The starting design was an 82-residue helical minibinder, modeled with its first two helices against a largely loop-built surface of a bacterial thioesterase.

Target sequence: MAEENRNVHITKVPCRWSDFDRFGHITNPAYIELAQEARQIMAHEEFVERGVEAAPVFVRKIEVDYLRPIMPDTFAVIVETQVVEVGRTSFTTRQEIKDLNGTTCAIVEAVQVVIDLKTARPRAINDAELKILTRVADSAK

Starting binder sequence: SLAVFEDFYAKMDDLDDKFKAAGPKAHAEFEKAASKFQKQFFELAEERDNTSDPKEKARIEKKMKELIDNFYAEQLEVLKQQ

Predicted structure:
């Protein structure tokens, strides 16, 4: 397998004791928080560390598919994030939250709208942002 | 094993309830202590998972249980002084 997906970001996100209930069952909101942290890490690594300002975003929609339980001994998860759709002012990430054995436990899709900080309104994704979000994708729009 | 994590979560939840009842200042101090303890506990968990020798895994698990017991007892003592 020599082929590489350039827009896949992989990171390890530590769990917090409060992500789990007293019985050691992860809470439904914890998946959203873990996914959010992974998106923040991706923004830092893919934009900020490359000298591009991370676009401020507003999350418009989140969908979560709960596939398998995260076991009580999971002190961290692996989150794989891909940009799967890029519009004029918005983009969609698809995130797989995996346990430490590589099993996908949940899928989180988030629609994010790029905001102009001065007006607090949606703005067009610029060319530098688009290149990072899609790497090799053709927007055709 | 899962048992040491189940013990960890049960004791943390019990302490959280008790410190919430003691008031917001006491609860805030508990959260600081809990964050430090969790970091130590999860570092041992990662060490255990990175170790293949069963005797060494058992030794690390014993340290994890000792950390839980010590933290729990320490925090119960803090509560008595409220």
């Amino acid at each position: 397998m020599a082929e590489e997906n350039r827009n896949v970001h992989i990171t390890k996100v530590p769990c917090r004791w409060s992500d789990f209930d007293r019985f050691g069952h992860i809470t439904n909101p914890a998946y959203i928080e873990l996914a959010q942290e992974a998106r923040q890490i991706m923004a830092h690594e893919e934009f900020v560390e490359r000298g591009v300002e991370a676009a401020p975003v507003f999350v418009r929609k989140i969908e979560v598919d709960y596939l398998r339980p995260i076991m009580p001994d999971t002190f961290a998860v692996i989150v794989e994030t891909q940009v799967v759709e890029v519009g004029r002012t918005s983009f969609t990430t698809r995130q797989e939250i995996k346990d430490l054995n590589g099993t996908t436990c949940a899928i989180v899709e988030a629609v994010q709208v790029v905001i102009d900080l001065k007006t607090a309104r949606p703005r067009a994704i610029n060319d530098a942002e688009l290149k990072i979000l899609t790497r090799v994708a053709d927007s055709a729009k | 094993s899962l048992a040491v994590f189940e013990d960890f979560y049960a004791k943390m939840d019990d302490l959280d309830d008790k410190f919430k009842a003691a008031g917001p200042k006491a609860h805030a101090e508990f959260e600081k202590a809990a964050s430090k303890f969790q970091k130590q506990f999860f570092e041992l968990a990662e060490e255990r998972d990175n170790t293949s020798d069963p005797k060494e895994k058992a030794r690390i698990e014993k340290k994890m249980k000792e950390l839980i017991d010590n933290f729990y007892a320490e925090q119960l003592e803090v509560l008595k002084q409220q």

The target's Trp17 sat between those helices, surrounded by binder residues Phe8, Tyr9, Met12, Asp16, Phe30 and Gln38. Helix 1 also covered target Pro72 and Asp73 and formed a salt bridge to target Arg22, while helix 2 lay against target Phe75 and formed another to target Lys12. All structures and effects on binding described here were computed, and none has been tested experimentally. Each step edited the best design up to that point, called the parent sequence.

## Step 1: Leu2, Tyr9, Phe30

With valine in place of both Leu2 and Tyr9, and leucine in place of Phe30, the variant was predicted to bind far more weakly than the parent sequence. It could not be placed reliably on the target. The smaller side chains probably left target Pro72 and Trp17 less well covered, though no single edit could be blamed.

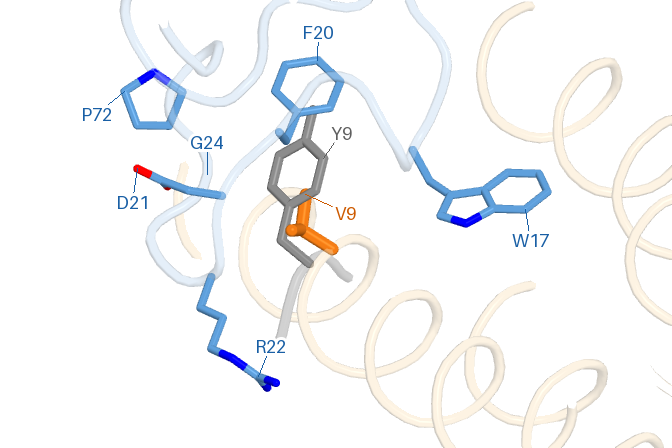
Valine (orange) in place of Tyr9 (gray), with target residues including Trp17, Phe20 and Pro72 in blue. Here and below, any dashes link polar atoms that lie close in one sampled model; the text counts only contacts that most of the models share.

## Step 2: Phe42, Ala45, Glu46

Tryptophan in place of Phe42, serine in place of Ala45 and lysine in place of Glu46 sharply decreased predicted affinity. All three original residues had rested on target Phe75, and Glu46 had paired with target Lys12. No dependable pose emerged, but charge repulsion and disturbed packing were both plausible causes.

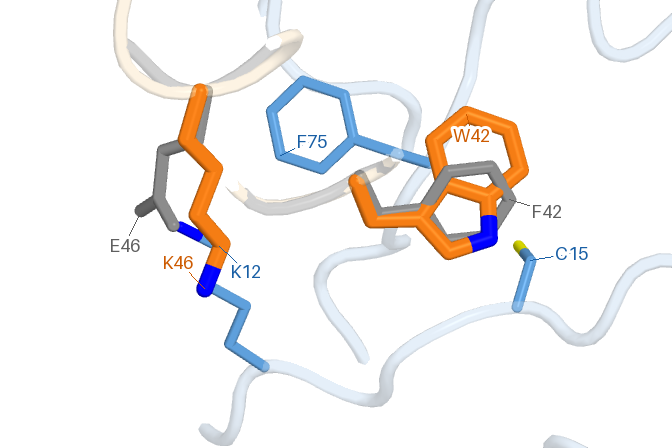
Tryptophan in place of Phe42 and lysine in place of Glu46, overlaid on the parent pose near target Lys12 and Phe75.

## Step 3: Phe5

The binder bearing methionine in place of Phe5 was modeled to engage the target far less tightly, with no clear orientation. The ring had lain against target Pro72 and Asp73. Aromatic faces stack well on proline, and a flexible chain was apparently a poor substitute.

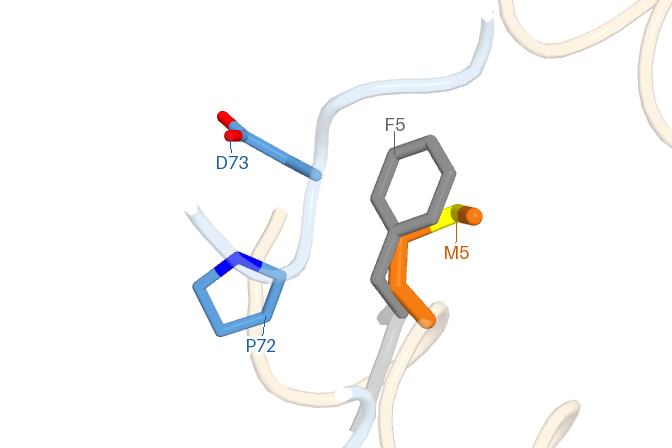
Methionine in place of Phe5, beside target Pro72 and Asp73.

## Step 4: Tyr9

Given phenylalanine in place of Tyr9, binding was expected to be greatly diminished. The tyrosine had contacted target Trp17, Phe20, Gly24 and Pro72, and hydrogen-bonded to that proline's backbone. Removing only the hydroxyl left the pose uncertain, suggesting that this bond helped seat the starting design.

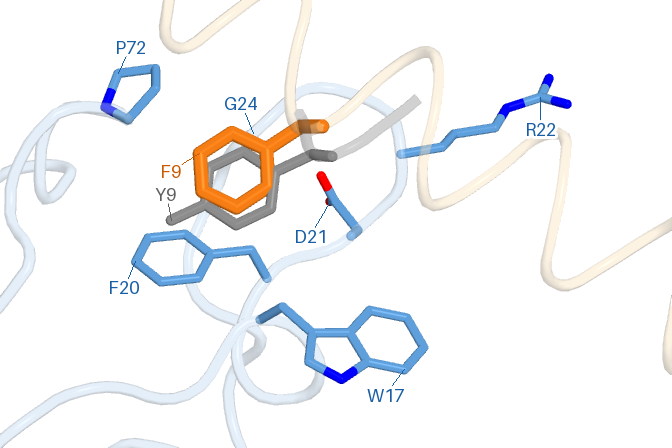
Phenylalanine in place of Tyr9, among target Trp17, Phe20, Gly24 and Pro72.

## Step 5: Ala34

Asparagine in place of Ala34 was expected to lower affinity. Either residue only grazed target Trp17, but binder Phe30 lost its contact with that ring, and binder Gln38 with target Arg16. The larger polar side chain may have shifted helix 2, at a cost that new packing between binder Asp49 and target Phe75 did not repay.

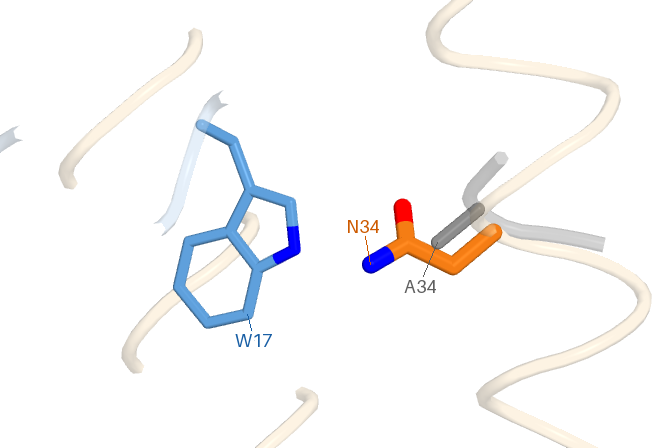
Asparagine in place of Ala34, near target Trp17.

## Step 6: Asp17

The variant with glutamate in place of Asp17 was predicted to bind about as well as the parent sequence, which was retained. A glancing contact with target Arg22 disappeared, and had presumably contributed little.

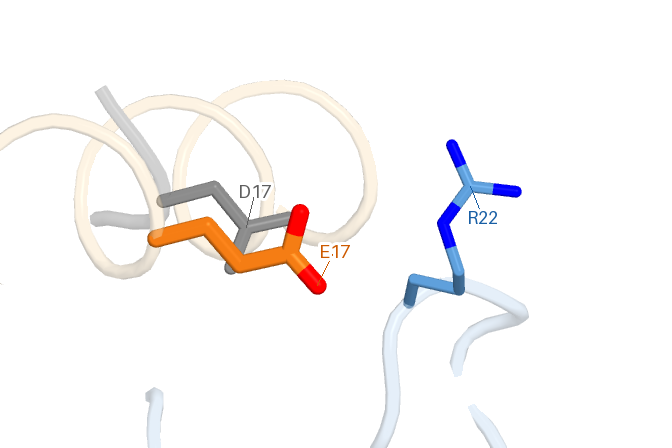
Glutamate in place of Asp17, shown with target Arg22.

## Step 7: Leu2, Phe8, Ala34

Serine in place of both Leu2 and Ala34, with valine in place of Phe8, greatly decreased computed affinity. Leu2 had covered target Pro72 and Asp73, while Phe8 and, marginally, Ala34 had met target Trp17. Losing nonpolar surface at both patches may explain why no convincing complex emerged.

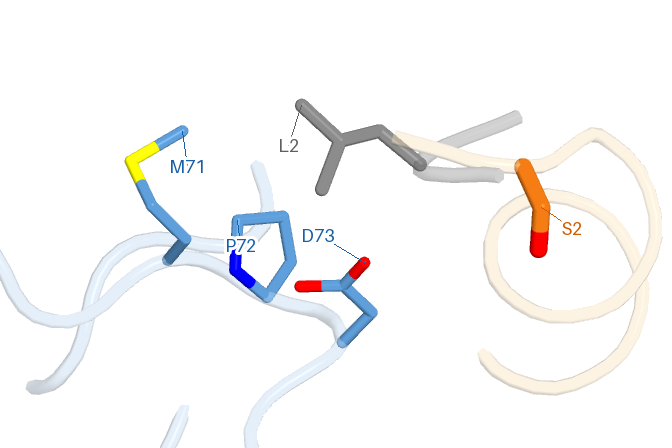
Serine in place of Leu2, near target Met71, Pro72 and Asp73.

## Step 8: Phe42

The binder bearing tyrosine in place of Phe42 was modeled to hold the target about as tightly as the parent sequence, and was not carried forward. The ring still met target Phe75, so there seemed to be room for a hydroxyl. Elsewhere, binder Asp13 lost its salt bridge to target Arg22.

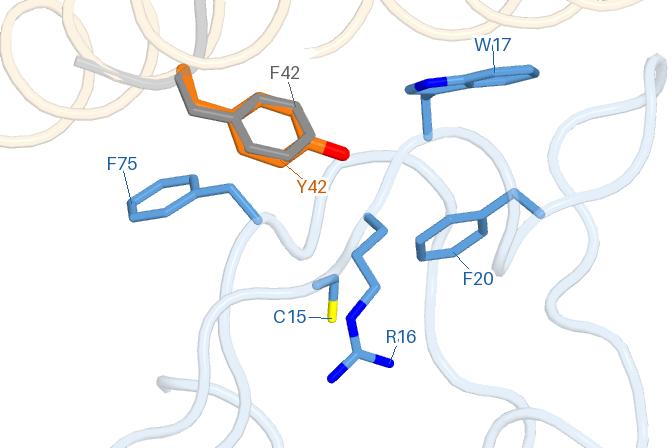
Tyrosine in place of Phe42, with target Arg16, Trp17 and Phe75.

## Step 9: Gln38, Glu46, Asp49

Given methionine in place of Gln38, arginine in place of Glu46 and asparagine in place of Asp49, much weaker binding was expected. The pose was unresolved, so the causes could only be inferred. Methionine lacked the amide suited to bonding with the backbone of target Trp17, and arginine reversed the charge facing target Lys12.

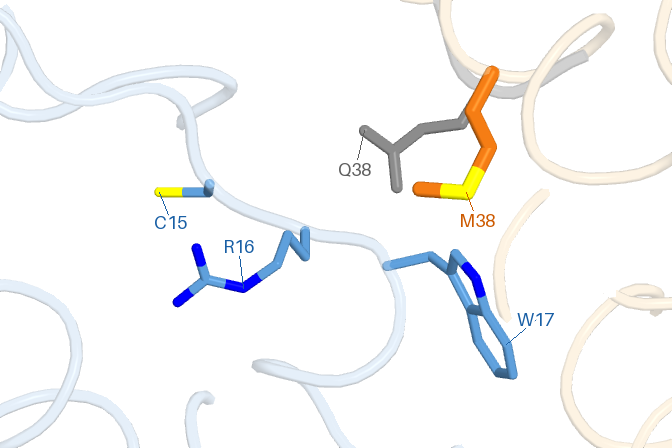
Methionine in place of Gln38, overlaid on the parent pose beside target Arg16 and Trp17.

## Step 10: Phe5, Met12, Glu46

Leucine in place of Phe5, glycine in place of Met12 and tyrosine in place of Glu46 were expected to lower affinity steeply. The edits removed a ring from target Pro72, a side chain from target Trp17 and a charge partner from target Lys12, leaving no trustworthy placement. Glycine may also have loosened helix 1.

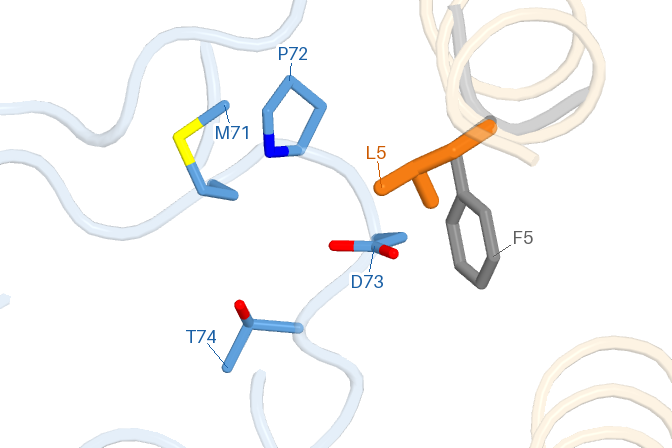
Leucine in place of Phe5, overlaid on the parent pose near target Pro72 and Asp73.

## Step 11: Tyr9, Ala10, Glu46

With valine in place of Tyr9, glutamate in place of Ala10 and tyrosine in place of Glu46, the variant was predicted to bind more weakly. It gave up the side chains that had bonded to target Pro72 and Lys12. The new glutamate might have compensated partly through nearby target Arg22, but the pose was too uncertain to tell.

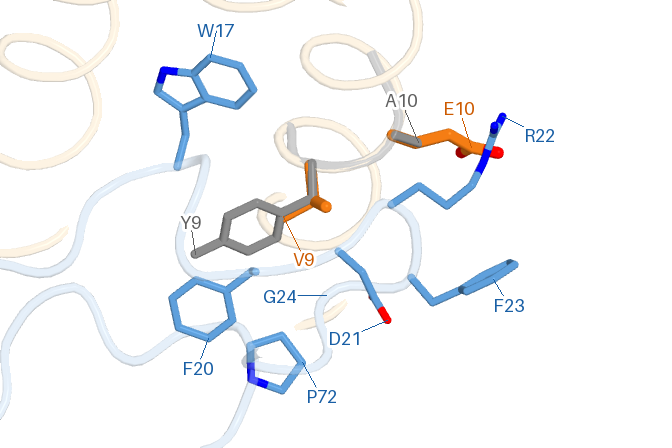
Valine in place of Tyr9 and glutamate in place of Ala10, overlaid on the parent pose near target Trp17, Arg22 and Pro72.

## Step 12: Asp16

Valine in place of Asp16 decreased predicted affinity. The aspartate had bordered target Trp17, and the variant found no settled position. Although more hydrophobic, valine is beta-branched and may have suited the helix less well.

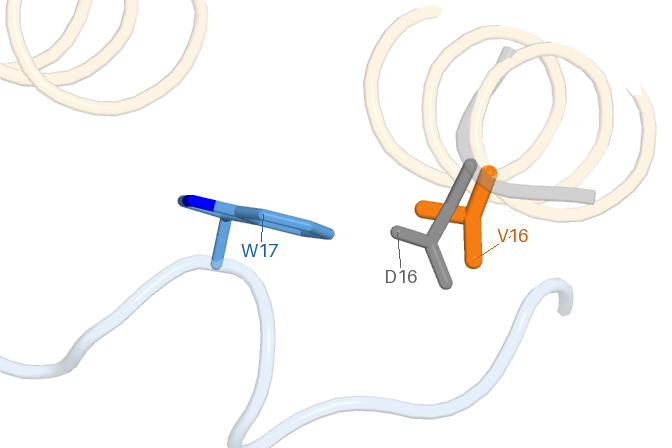
Valine in place of Asp16, beside target Trp17.

## Step 13: Leu2, Phe30, Phe42

The binder bearing methionine in place of Leu2, tyrosine in place of Phe30 and leucine in place of Phe42 was modeled to engage far less tightly. The original residues had met target Pro72, Trp17 and Phe75, respectively. That such conservative edits together left no reliable pose suggested that shape mattered alongside hydrophobicity.

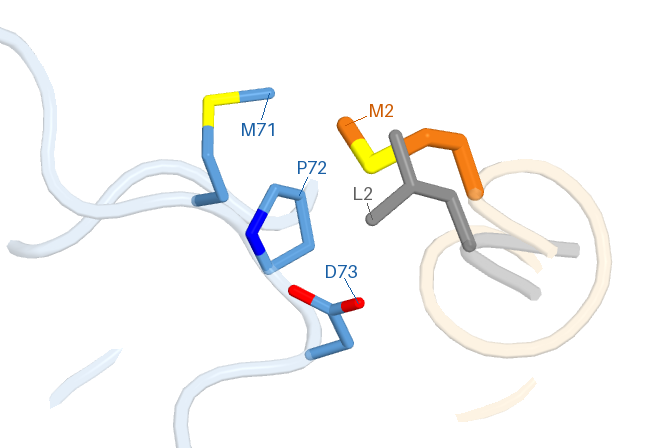
Methionine in place of Leu2, near target Met71, Pro72 and Asp73.

## Step 14: Tyr9, Gln38, Arg48

Given aspartate in place of Tyr9, tryptophan in place of Gln38 and lysine in place of Arg48, binding was expected to be much diminished. Arg48 had made no lasting contact, whereas the other two had hydrogen-bonded to the target backbone. Their loss seemed the likelier cause, though the variant's orientation was unclear.

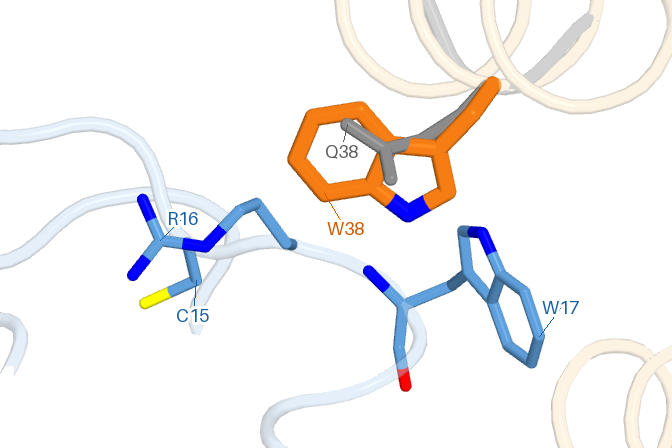
Tryptophan in place of Gln38, overlaid on the parent pose beside target Arg16 and Trp17.

## Step 15: Asp49

Histidine in place of Asp49 was expected to raise affinity greatly, and this variant became the parent sequence. Where aspartate had only brushed target Phe75, histidine lay against both that ring and target Leu100. A largely neutral ring probably suited this nonpolar patch better than a carboxylate. Binder Arg48 also gained a salt bridge to target Asp73, although binder Tyr9 lost its hydrogen bond to target Pro72.

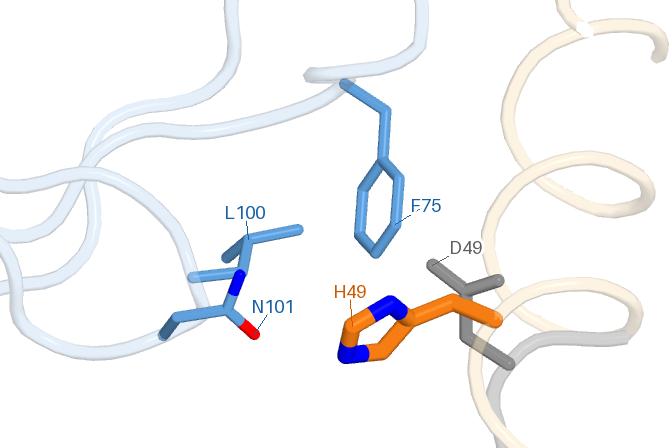
Histidine in place of Asp49, with target Phe75, Leu100 and Asn101.

## Step 16: Glu6, Asp13, Ser35

With leucine in place of Glu6, histidine in place of Asp13 and aspartate in place of Ser35, the variant was predicted to bind more tightly, and all three edits were kept. Glu6 had skimmed target Arg22 and Phe23, whereas leucine settled on target Pro72. His13 kept the contact with target Arg22, added target Trp17 and Asp21, and hydrogen-bonded to the backbone of target Phe20. Asp35 just reached target Arg16.

Binder Tyr9 regained its hydrogen bond and binder Phe42 met target Arg16. Meanwhile, binder Ala10 lost a backbone hydrogen bond to target Arg22, and binder Ala34 its packing against target Trp17. Fuller coverage of the target's loops plausibly explained the gain, but no edit was tested alone.

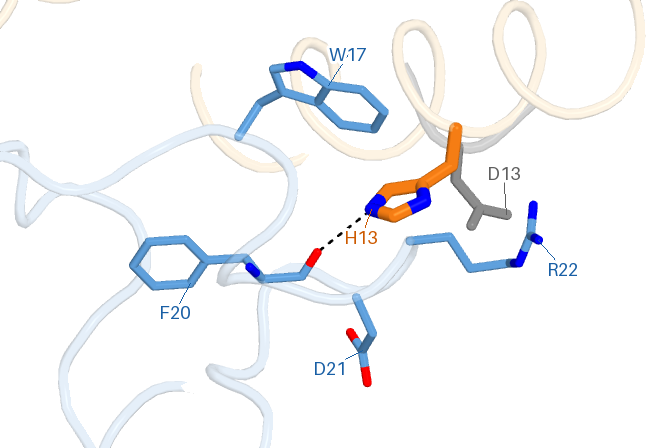
Histidine in place of Asp13, among target Trp17, Phe20, Asp21 and Arg22.

## Step 17: Arg48

Proline in place of Arg48 decreased computed affinity relative to the new parent sequence. The salt bridge to target Asp73 vanished with nothing to replace it, and proline may also have strained helix 2.

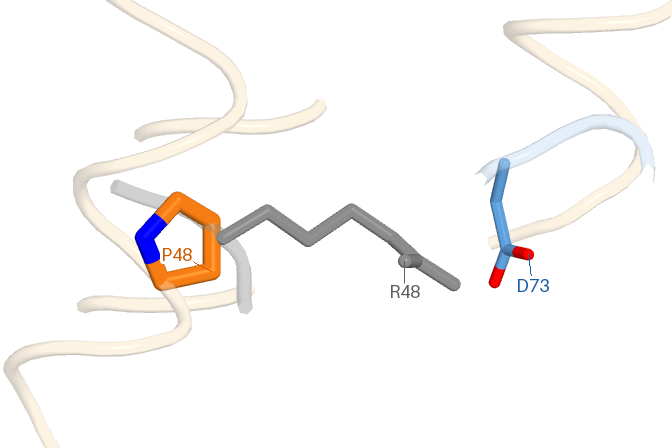
Proline in place of Arg48, shown with target Asp73.

## Step 18: His27, Asp35, Gln38

The binder bearing glutamate in place of each of His27, Asp35 and Gln38 was modeled to engage about as tightly as the parent sequence, and was not adopted. Position 27 stayed off the interface, and position 35 still only grazed target Arg16. Glu38, shaped much like glutamine, preserved the packing against target Arg16 and Trp17 and the hydrogen bond to the latter's backbone.

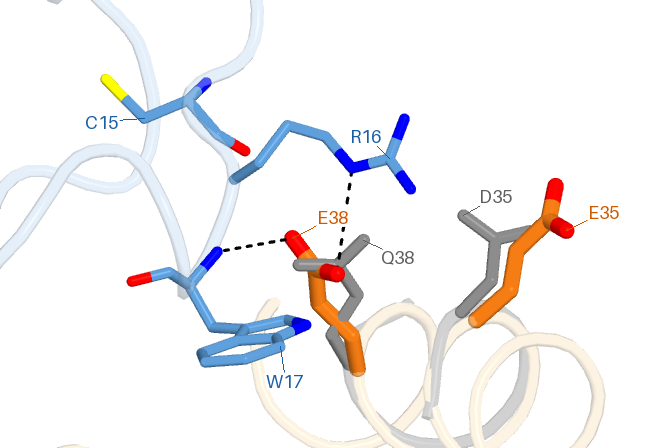
Glutamate in place of both Gln38 and Asp35, near target Arg16 and Trp17.

## Step 19: Met12, Asp14, Phe42

Given tyrosine in place of Met12, glutamine in place of Asp14 and isoleucine in place of Phe42, binding was expected to fall sharply. Ile42 kept target Phe75 but lost target Arg16, and position 14 lost a faint contact with target Arg22. Tyr12 still met target Trp17, but binder His13 and Asp16 no longer did, and binder Gln38 moved its hydrogen bond to the backbone of target Cys15. The edits together may have distorted the fit around the tryptophan.

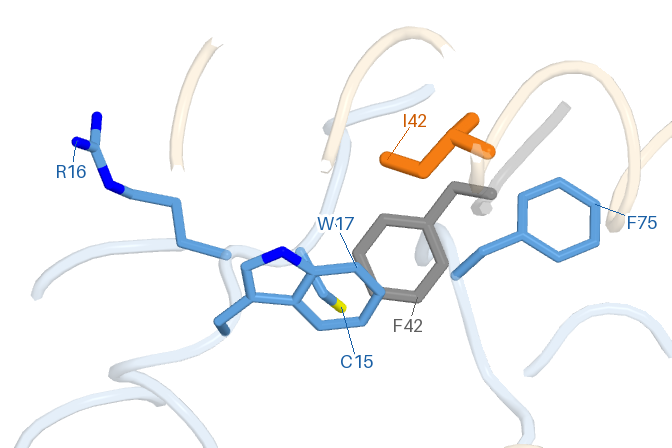
Isoleucine in place of Phe42, with target Cys15, Arg16, Trp17 and Phe75.

## The resulting design

The best design came from step 16 and was predicted to bind far more tightly than the start. It carried leucine in place of Glu6, histidine in place of both Asp13 and Asp49, and aspartate in place of Ser35.

Final binder sequence: SLAVFLDFYAKMHDLDDKFKAAGPKAHAEFEKAADKFQKQFFELAEERHNTSDPKEKARIEKKMKELIDNFYAEQLEVLKQQ

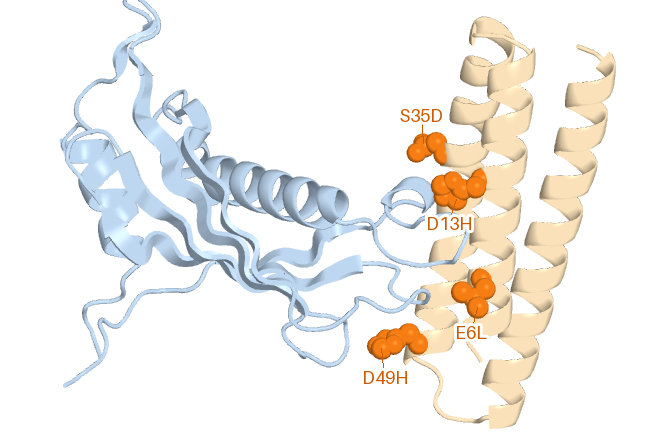
The final complex, with the target pale blue, the binder pale orange and side chains that differ from the start as orange spheres.

The predictions favored a binder that enclosed target Trp17 and covered the nonpolar patches at target Pro72 and Phe75. On helix 1, single edits supported an aromatic ring at position 5, tyrosine with its hydroxyl at 9, and aspartate over valine at 16. Support for binder Leu2, Leu6, Phe8, Met12 and His13 came from their contacts and from combined edits.

On helix 2, the predictions favored histidine at 49 against target Phe75 and Leu100, arginine at 48 opposite target Asp73, and a small residue at 34. They accepted phenylalanine or tyrosine at 42, and glutamine or glutamate at 38 to bond with the target backbone. An acid at 46 appeared worth keeping for target Lys12, though it was never edited alone. They argued against shrinking the nonpolar contact residues, leaving aspartate at 49, or putting proline or glycine into the contacting helices.